Target, a phosphopeptide-binding protein from Bacteroidota: MRTLTILFFSALFFSACQNTPKQAEEQMPETPEMKYKVTAFAPSASFPDAKIESMDFSQGKFKFKIGGESYKLGIQTPDADAKMCANSAQGQHIHLIVDNEPYAAKYDAEFDYEIPDGSHYLLAFLSRSYHESIKTTDASKAVKVAIAGNSITESSPIQEPMLFYSRPKGTYTGKAETEKVMLDFYLVNVTLGEDFKVKADINGEEHLLDKWQPYYIEGLPMGENTITLTLVDKDGNPVQSPLNPVSRTFTLQEDPAPGN

Starting binder, a nanobody (VHH): QVQLQESGGGLVQAGGSLRLSCAASGRILSIDASGWYRQAPGKERELVATIFESGRTYYADSVRGRFTIARDNAKNTVYLQMNSLNPEDTAVYYCNADIEETGTTGSDDYWGQGTQVTVSS

Predicted structure:
């Protein structure tokens, strides 16, 4: 029986003078035990003039006014063919997020929607066809709202630092969607760096992200996966902010055989 | 859960027509966008046509003027009328839809299993 004890025993039995401190460091490997490769996207197509000019919700109907010349709903993002992750075949869309629940993708600027009465955090942002958020401030609306009768009755800017989960979610099918899975999240009133980070717990494996950008995740198994995102401070403690942390399950599956 | 089921594929001579159907079943609150995609052997899946909740449509250049996408909201069914077919239209055709389910938050994409269209010369 070859036990892990032999491996640990080797690491513990370096008794040569100062030679073993380096051997002990080499036997604390983090890279061979990481299952998931998390890498930043290359720069994506830019839409510096993209703008949500207004967002209204009354009597169960959202009405958005979208500005800028370069961004249009329902068309493919120019660099979509270069991205190696899931892409909406219906094109560019709004991500509508209520209380850090899974987003709804909206391809028209006006649509019916239901939001329960009460207090809510509401985030809408413009998305590329491959679901990456446009992160310039004008391309989003982030508000606290009071809802009554499927209408906003009060609205104010979100004052707190907040993290909203965007992708991955739902089901990914086939090699093109599953070999690399995009992680994207949306930040309000916080800048990542030394003082704040996003901790991504991917199926129990922790990754610290210090830049607000999308990432590819490789190595995910077929079947159900779970990602938990936590906005953390410099000491790794969760920031005291609403709806933090957030978890989402999603599924990877192979292409089905063609029907017929 | 929500399921998409395609029908209407088959073998047809060049110049002929086929009508594909995609029926959505389950707890459907809203079909926010839907479309037809195709994949020929050895090629990547490509968009053929899209119809949005508002009724706006989009067509790939290769099919514009020959194919028509339409939707019957009462039946939760999306159609693709394919006219003037040529051998280059031979592919597996897939339905896709972004759907909000009754009783849930947000929306998700769903794919059908595909239906084979073969255009002989």
């Amino acid at each position: 029986m070859r036990t892990l004890t032999i491996l640990f025993f080797s690491a513990l039995f370096f008794s040569a003078c100062q030679n073993t401190p380096k051997q002990a460091e080499e036997q604390m490997p983090e890279t061979p035990e990481m299952k998931y490769k998390v890498t930043a996207f290359a720069p994506s197509a830019s839409f510096p003039d993209a703008k949500i000019e207004s967002m209204d919700f009354s009597q169960g109907k959202f009405k958005f006014k979208i500005g800028g010349e370069s961004y249009k709903l329902g068309i493919q993002t120019p660099d979509a063919d270069a991205k190696m992750c899931a892409n909406s075949a219906q094109g560019q869309h709004i991500h509508l997020i209520v209380d850090n629940e899974p987003y709804a993708a909206k391809y028209d600027a006006e649509f019916d929607y239901e939001i329960p009465d009460g207090s809510h955090y509401l985030l809408a942002f413009l998305s590329r066809s491959y679901h990456e958020s446009i992160k310039t401030t004008d391309a989003s609306k982030a508000v606290k709202v009071a809802i009554a009768g499927n209408s906003i009755t009060e609205s104010s800017p979100i004052q707190e630092p907040m993290l909203f989960y965007s992708r991955p979610k739902g089901t990914y099918t086939g090699k093109a969607e599953t070999e690399k899975v995009m992680l994207d999240f949306y930040l309000v009133n916080v800048t990542l760096g030394e003082d704040f980070k996003v901790k991504a717990d991917i199926n129990g494996e922790e990754h610290l992200l210090d830049k607000w950008q999308p990432y590819y995740i490789e190595g995910l198994p077929m079947g159900e996966n779970t990602i938990t995102l936590t906005l953390v401070d410099k000491d790794g403690n969760p920031v005291q902010s609403p709806l933090n942390p957030v978890s989402r399950t999603f599924t990877l599956q192979e292409d089905p055989a063609p029907g017929n | 859960q929500v399921q998409l089921q395609e029908s209407g594929g088959g073998l047809v001579q060049a110049g002929g027509s086929l009508r594909l159907s995609c029926a959505a079943s389950g707890r459907i609150l809203s079909i926010d966008a839907s479309g037809w995609y195709r994949q020929a052997p050895g090629k990547e899946r490509e968009l053929v046509a899209t119809i949005f909740e508002s009724g706006r449509t989009y067509y790939a250049d290769s099919v514009r003027g020959r194919f028509t996408i339409a939707r019957d909201n009462a039946k939760n069914t999306v159609y693709l009328q394919m006219n003037s077919l040529n051998p280059e239209d031979t592919a597996v055709y897939y339905c896709n839809a972004d759907i909000e389910e009754t009783g849930t938050t947000g929306s998700d994409d769903y794919w059908g299993q595909g239906t084979q269209v073969t255009v002989s010369s």

The site comprised target strand residues, including A104 to K106, and loops bearing A89, Q90, Y107, D108 and K169. The nanobody met it with all three CDRs and some framework residues. Numbering is sequential along each chain and follows no antibody scheme. No binder was made or tested, and all structures and binding effects are computed predictions.

Trial 1 changed L to F at position 29 and D to N at position 32 in CDR1, and F to Y at position 52 in CDR2. The variant was predicted to bind more tightly than the starting design. F29 lay against target D112, Y113 and E114, where leucine had made no lasting contact. N32 traded a salt bridge with target K106 for hydrogen bonds to K106 and the A105 backbone. Y52 kept the ring contacts with target G74, Q90 and Y107, adding hydrogen bonds to the G74 and Q90 backbones. Any of these could have helped, and all were carried forward in the current lead.

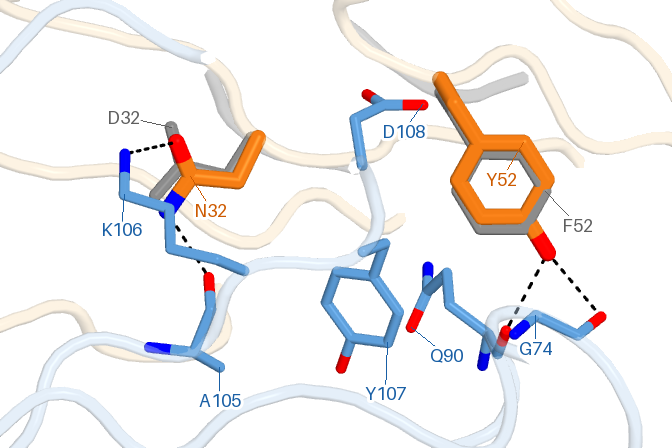
F to Y at position 52 and D to N at position 32 near target G74, Q90, A105 and K106, with old side chains gray, new ones orange and target residues blue. Each close-up shows one of several predicted models, with close polar atoms joined by dashes; the text follows the consensus of the predictions, so the two can differ.

Trial 2 changed F to Y at position 29 and S to V at position 107 in CDR3. With these changes, the target was expected to find the binder a much looser partner. Y29 only grazed target D112 and E114. S107 had touched target A104 and hydrogen-bonded with Y103, A105 and K169, whereas V107 merely rested against T171. Valine is branched and lacks a hydroxyl, which may have dislodged this segment, though either change could have been responsible.

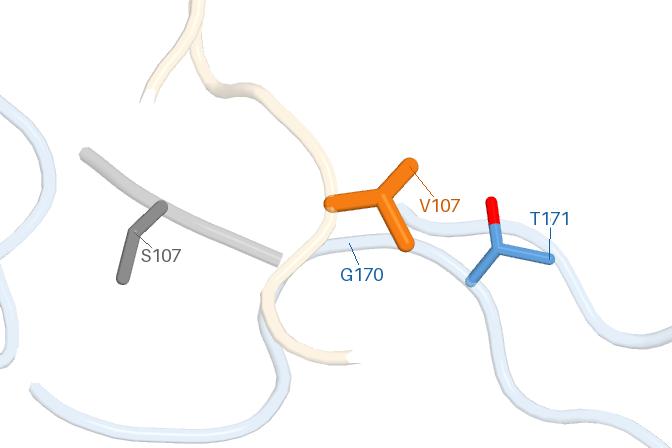
S to V at position 107 near target G170 and T171, with the old binder overlaid on the new pose.

Trial 3 changed A to L at position 33 in CDR1 and E to F at position 100 in CDR3. The pair appeared, in the model, to impair binding severely. L33 touched target Q90 and Y107, as alanine had. F100 kept the contact with target Y113 but lacked glutamate's salt bridge to K106. The binder shifted, and its Y52 left target G74, suggesting that added bulk at one or both positions was poorly accommodated.

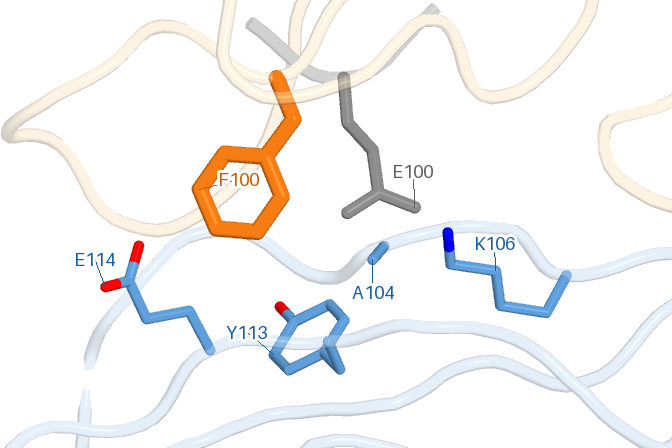
E to F at position 100 near target A104, K106, Y113 and E114.

Trial 4 changed S to W at position 30 in CDR1 and S to V at position 107. Compared with the current lead, the variant showed a large loss of predicted affinity. Tryptophan, like serine, only brushed target K106. V107 again lacked the serine's hydrogen bonds and made only glancing contact with target G170. The binder moved, and its N32 lost the bond to target A105. The recurrence pointed toward V107, without isolating it.

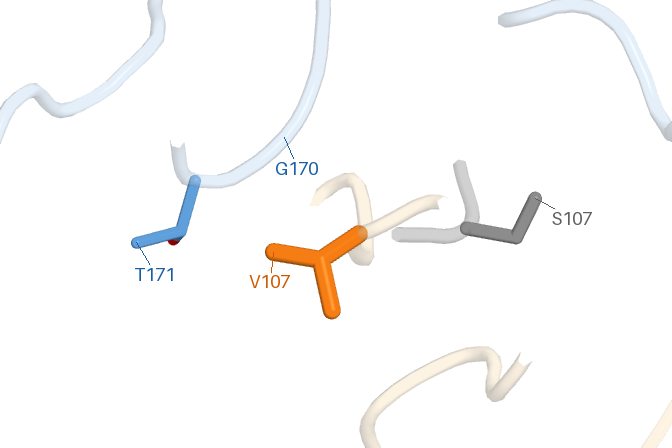
S to V at position 107 beside target G170 and T171, with the old binder superposed on the new pose.

Trial 5 changed S to E at position 34 in CDR1 and D to S at position 108 in CDR3. Binding was predicted to be looser than in the current lead. Position 34 remained at the fringe of target Q90. Binder D108 had formed a salt bridge with target K169, whereas the uncharged serine only skimmed G170. Losing that charge pair was a plausible cause.

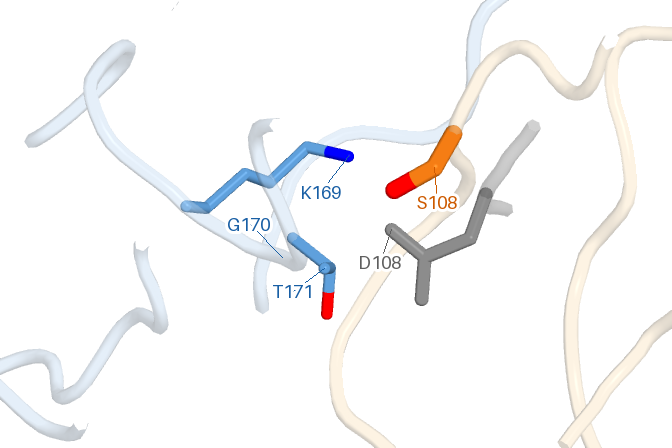
D to S at position 108 near target K169, G170 and T171.

Trial 6 changed N to Y at position 32. This was expected to make the binder a much looser partner for the target. Asparagine had hydrogen-bonded to target K106 and the A105 backbone, but with tyrosine the binder could not be placed reliably. The ring was probably too large for a position so close to the target strand.

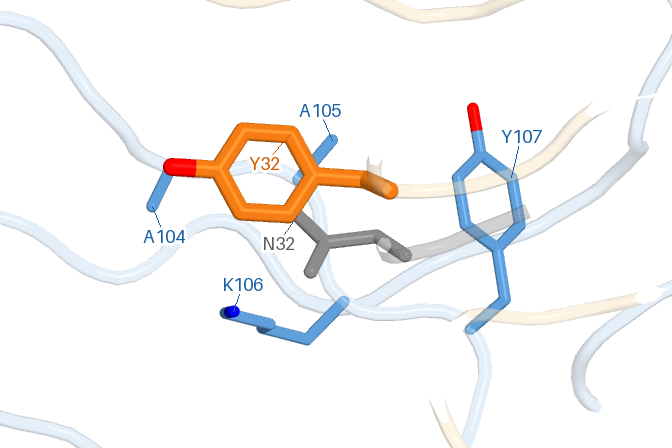
N to Y at position 32 near target A104, A105, K106 and Y107.

Trial 7 changed A to Q at position 33, Y to H at position 52, and N to H at position 96 in CDR3. Together these appeared to impair modelled binding. All the original residues had touched target Q90, and none of their replacements did. The binder docked differently, with Q33 hydrogen-bonded to target E114, H52 against E101 and bonded to Y113, and H96 without a stable partner. The contacts around Q90 therefore seemed to help set its orientation.

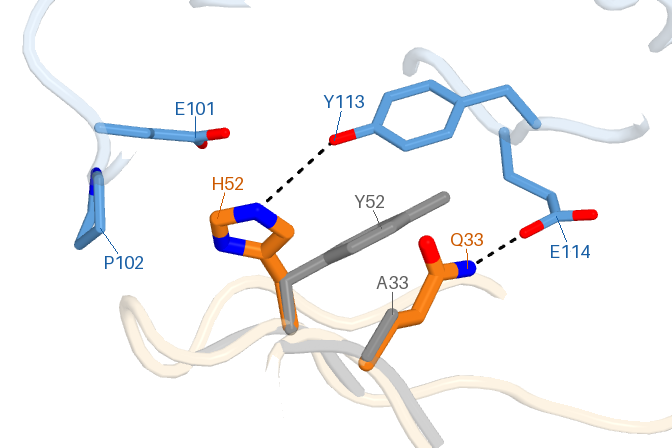
Y to H at position 52 and A to Q at position 33 near target E101, Y113 and E114, with the old binder overlaid on the new pose.

Trial 8 changed N to D at position 32 and S to T at position 54 in CDR2. Relative to the current lead, computed affinity fell sharply. D32 regained the salt bridge to target K106 but lost the bond to the A105 backbone, perhaps because aspartate lacks asparagine's amide donor. T54 kept a side-chain hydrogen bond to target D108, but the backbone bonds from binder positions 53 and 54 to that residue disappeared. The two effects could not be separated.

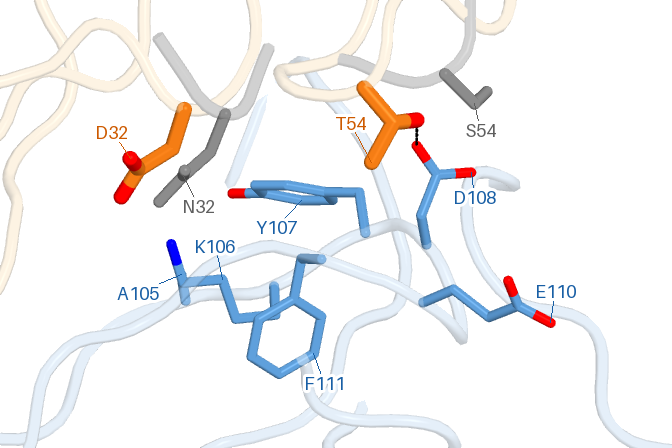
N to D at position 32 and S to T at position 54 near target A105, K106, Y107 and D108.

Trial 9 changed Y to N at position 58 in CDR2 and T to V at position 105 in CDR3. The variant was predicted to bind more tightly than the current lead. Neither residue at position 58 touched the target consistently, and valine lay against target E101 much as threonine had. The contacts did not explain the gain, and both changes were carried forward.

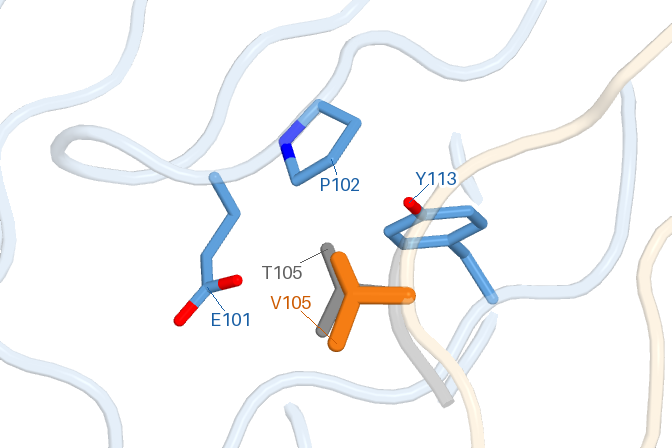
T to V at position 105 near target E101, P102 and Y113.

Trial 10 changed A to L at position 33, Y to A at position 52, and R to Y at position 56 in CDR2. The target was expected to find this variant a far looser partner. L33 retained alanine's neighbors, but A52 touched only target Q90, losing the tyrosine's hydrogen bonds and ring contacts. Y56 made a backbone bond to target Q90, replacing arginine's salt bridge to D108 and bond to the Y107 backbone. The binder shifted, plausibly because CDR2 had lost its anchors, and framework Y37 left target A89.

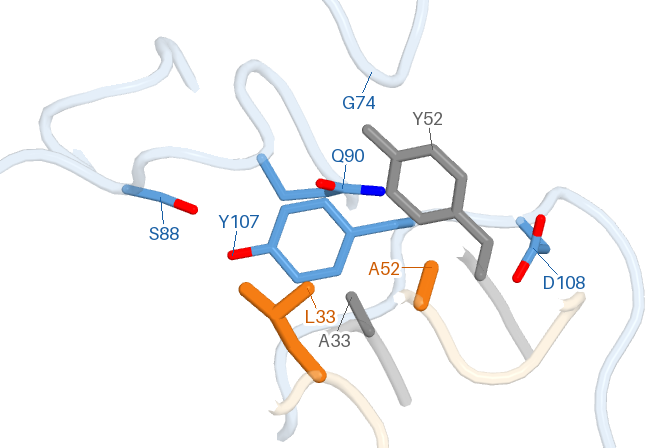
Y to A at position 52 and A to L at position 33 near target G74, Q90 and Y107.

Trial 11 changed D to H at position 108. This appeared to impair predicted binding. The salt bridge to target K169 gave way to marginal contact with K169 and G170. As a lone change, it supported the inference from trial 5 that the target lysine favored an acidic partner.

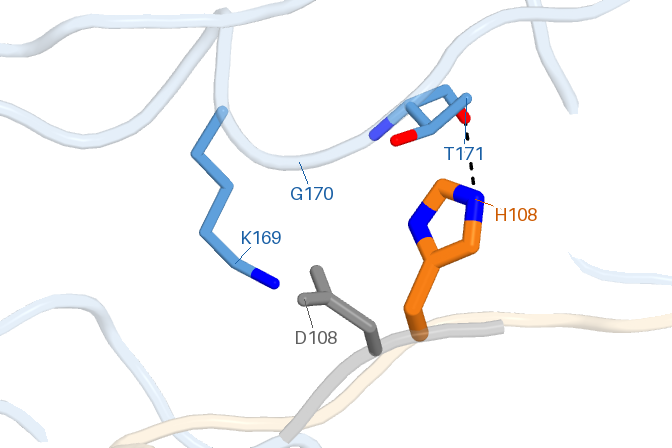
D to H at position 108 beside target K169, G170 and T171.

Trial 12 changed E to T at position 100. Compared with the current lead, the variant showed a gain in predicted affinity. Threonine gave up the salt bridge to target K106 and only lightly touched A104, K106 and Y113. Binder F29 gained contact with target D112 and Y113, and framework L47 with A89, while Y37 and N96 lost backbone hydrogen bonds and Y52 eased away from target G74. A smaller residue may have let the interface settle, which would also fit the result with phenylalanine. T100 was carried forward.

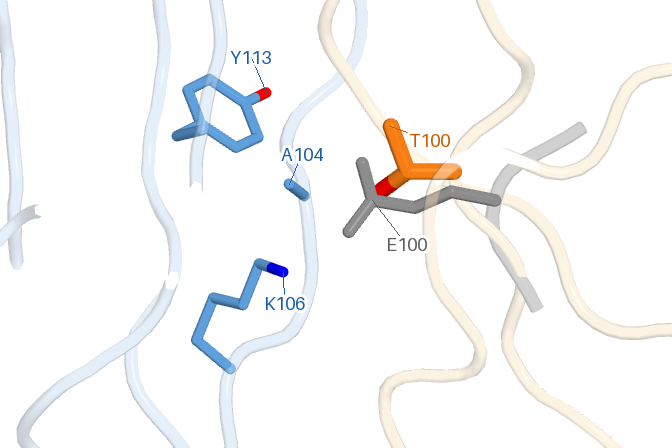
E to T at position 100 near target A104, K106 and Y113.

Trial 13 changed F to L at position 29, A to L at position 33, and V to T at position 105. Binding was predicted to be much looser than in the current lead. L29 reached only target E114, losing D112 and Y113. V105 had by then lain against target V98, E101 and Y113, and threonine lost E101. L33 kept the same neighbors, but hydrogen bonds from binder N32, Y52 and N96 were lost. Every variant with L33 had fared badly, suggesting crowding, although it was never tried alone.

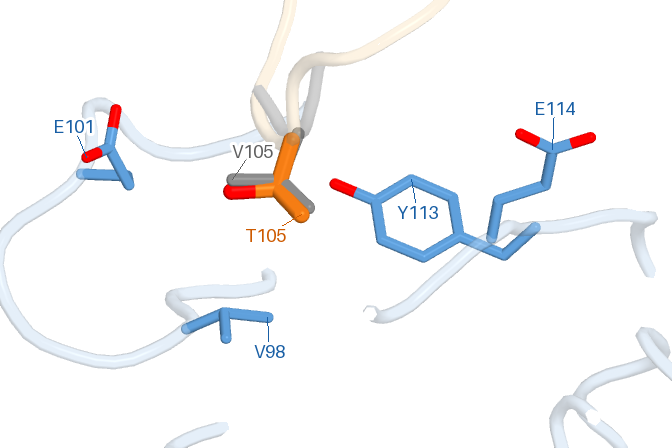
V to T at position 105 near target V98, E101, Y113 and E114.

Trial 14 changed N to R at position 96 and S to R at position 107. These changes were expected to make the binder a far looser partner. N96 had hydrogen-bonded to target Q90, and S107 had fitted closely against target Y103 to A105. The variant yielded no trustworthy binding geometry. Long, positive side chains probably suited these positions poorly, particularly near target K169.

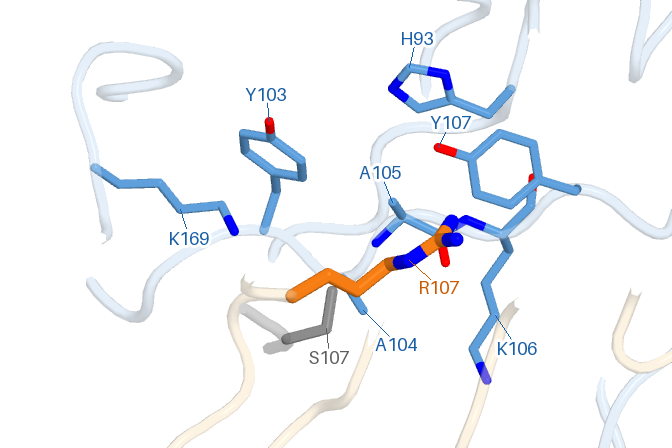
S to R at position 107 near target Y103, A104, A105 and K169, with the variant overlaid on the earlier design's pose.

The best design overall came from trial 12 and carried F29, N32, Y52, N58, T100 and V105. It was predicted to bind far better than the starting design, with a confidently modelled interface.

Final binder: QVQLQESGGGLVQAGGSLRLSCAASGRIFSINASGWYRQAPGKERELVATIYESGRTNYADSVRGRFTIARDNAKNTVYLQMNSLNPEDTAVYYCNADITETGTVGSDDYWGQGTQVTVSS

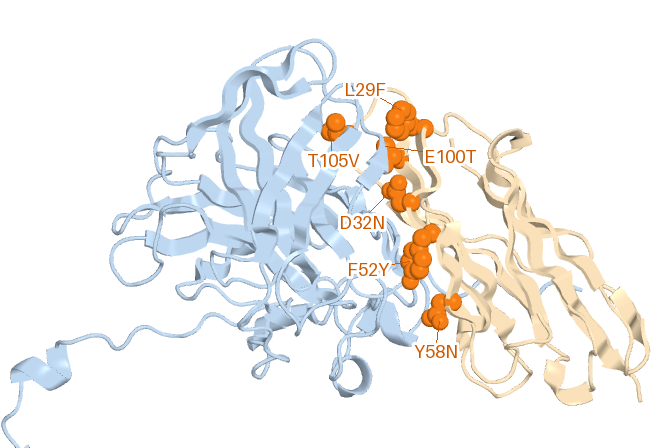
The whole final complex, with the target pale blue, the binder pale orange and side chains that differ from the start as orange spheres.

Although many changes were assessed only in combination, the predictions favored a binder that closely followed the target backbone. Compact polar residues, N32 and S107, hydrogen-bonded along target Y103 to K106. Binder Y52, a small A33 and N96 surrounded target Q90, while S54 and R56 held target D108. Nonpolar F29 and V105 covered the area around target Y113. An acidic residue at binder position 108 was favored opposite target K169, whereas threonine was preferred to glutamate at position 100 despite the lost salt bridge. The predictions argued against bulkier residues at binder positions 32, 33 and 107, removing the charge at 108, and disturbing the contacts around target Q90.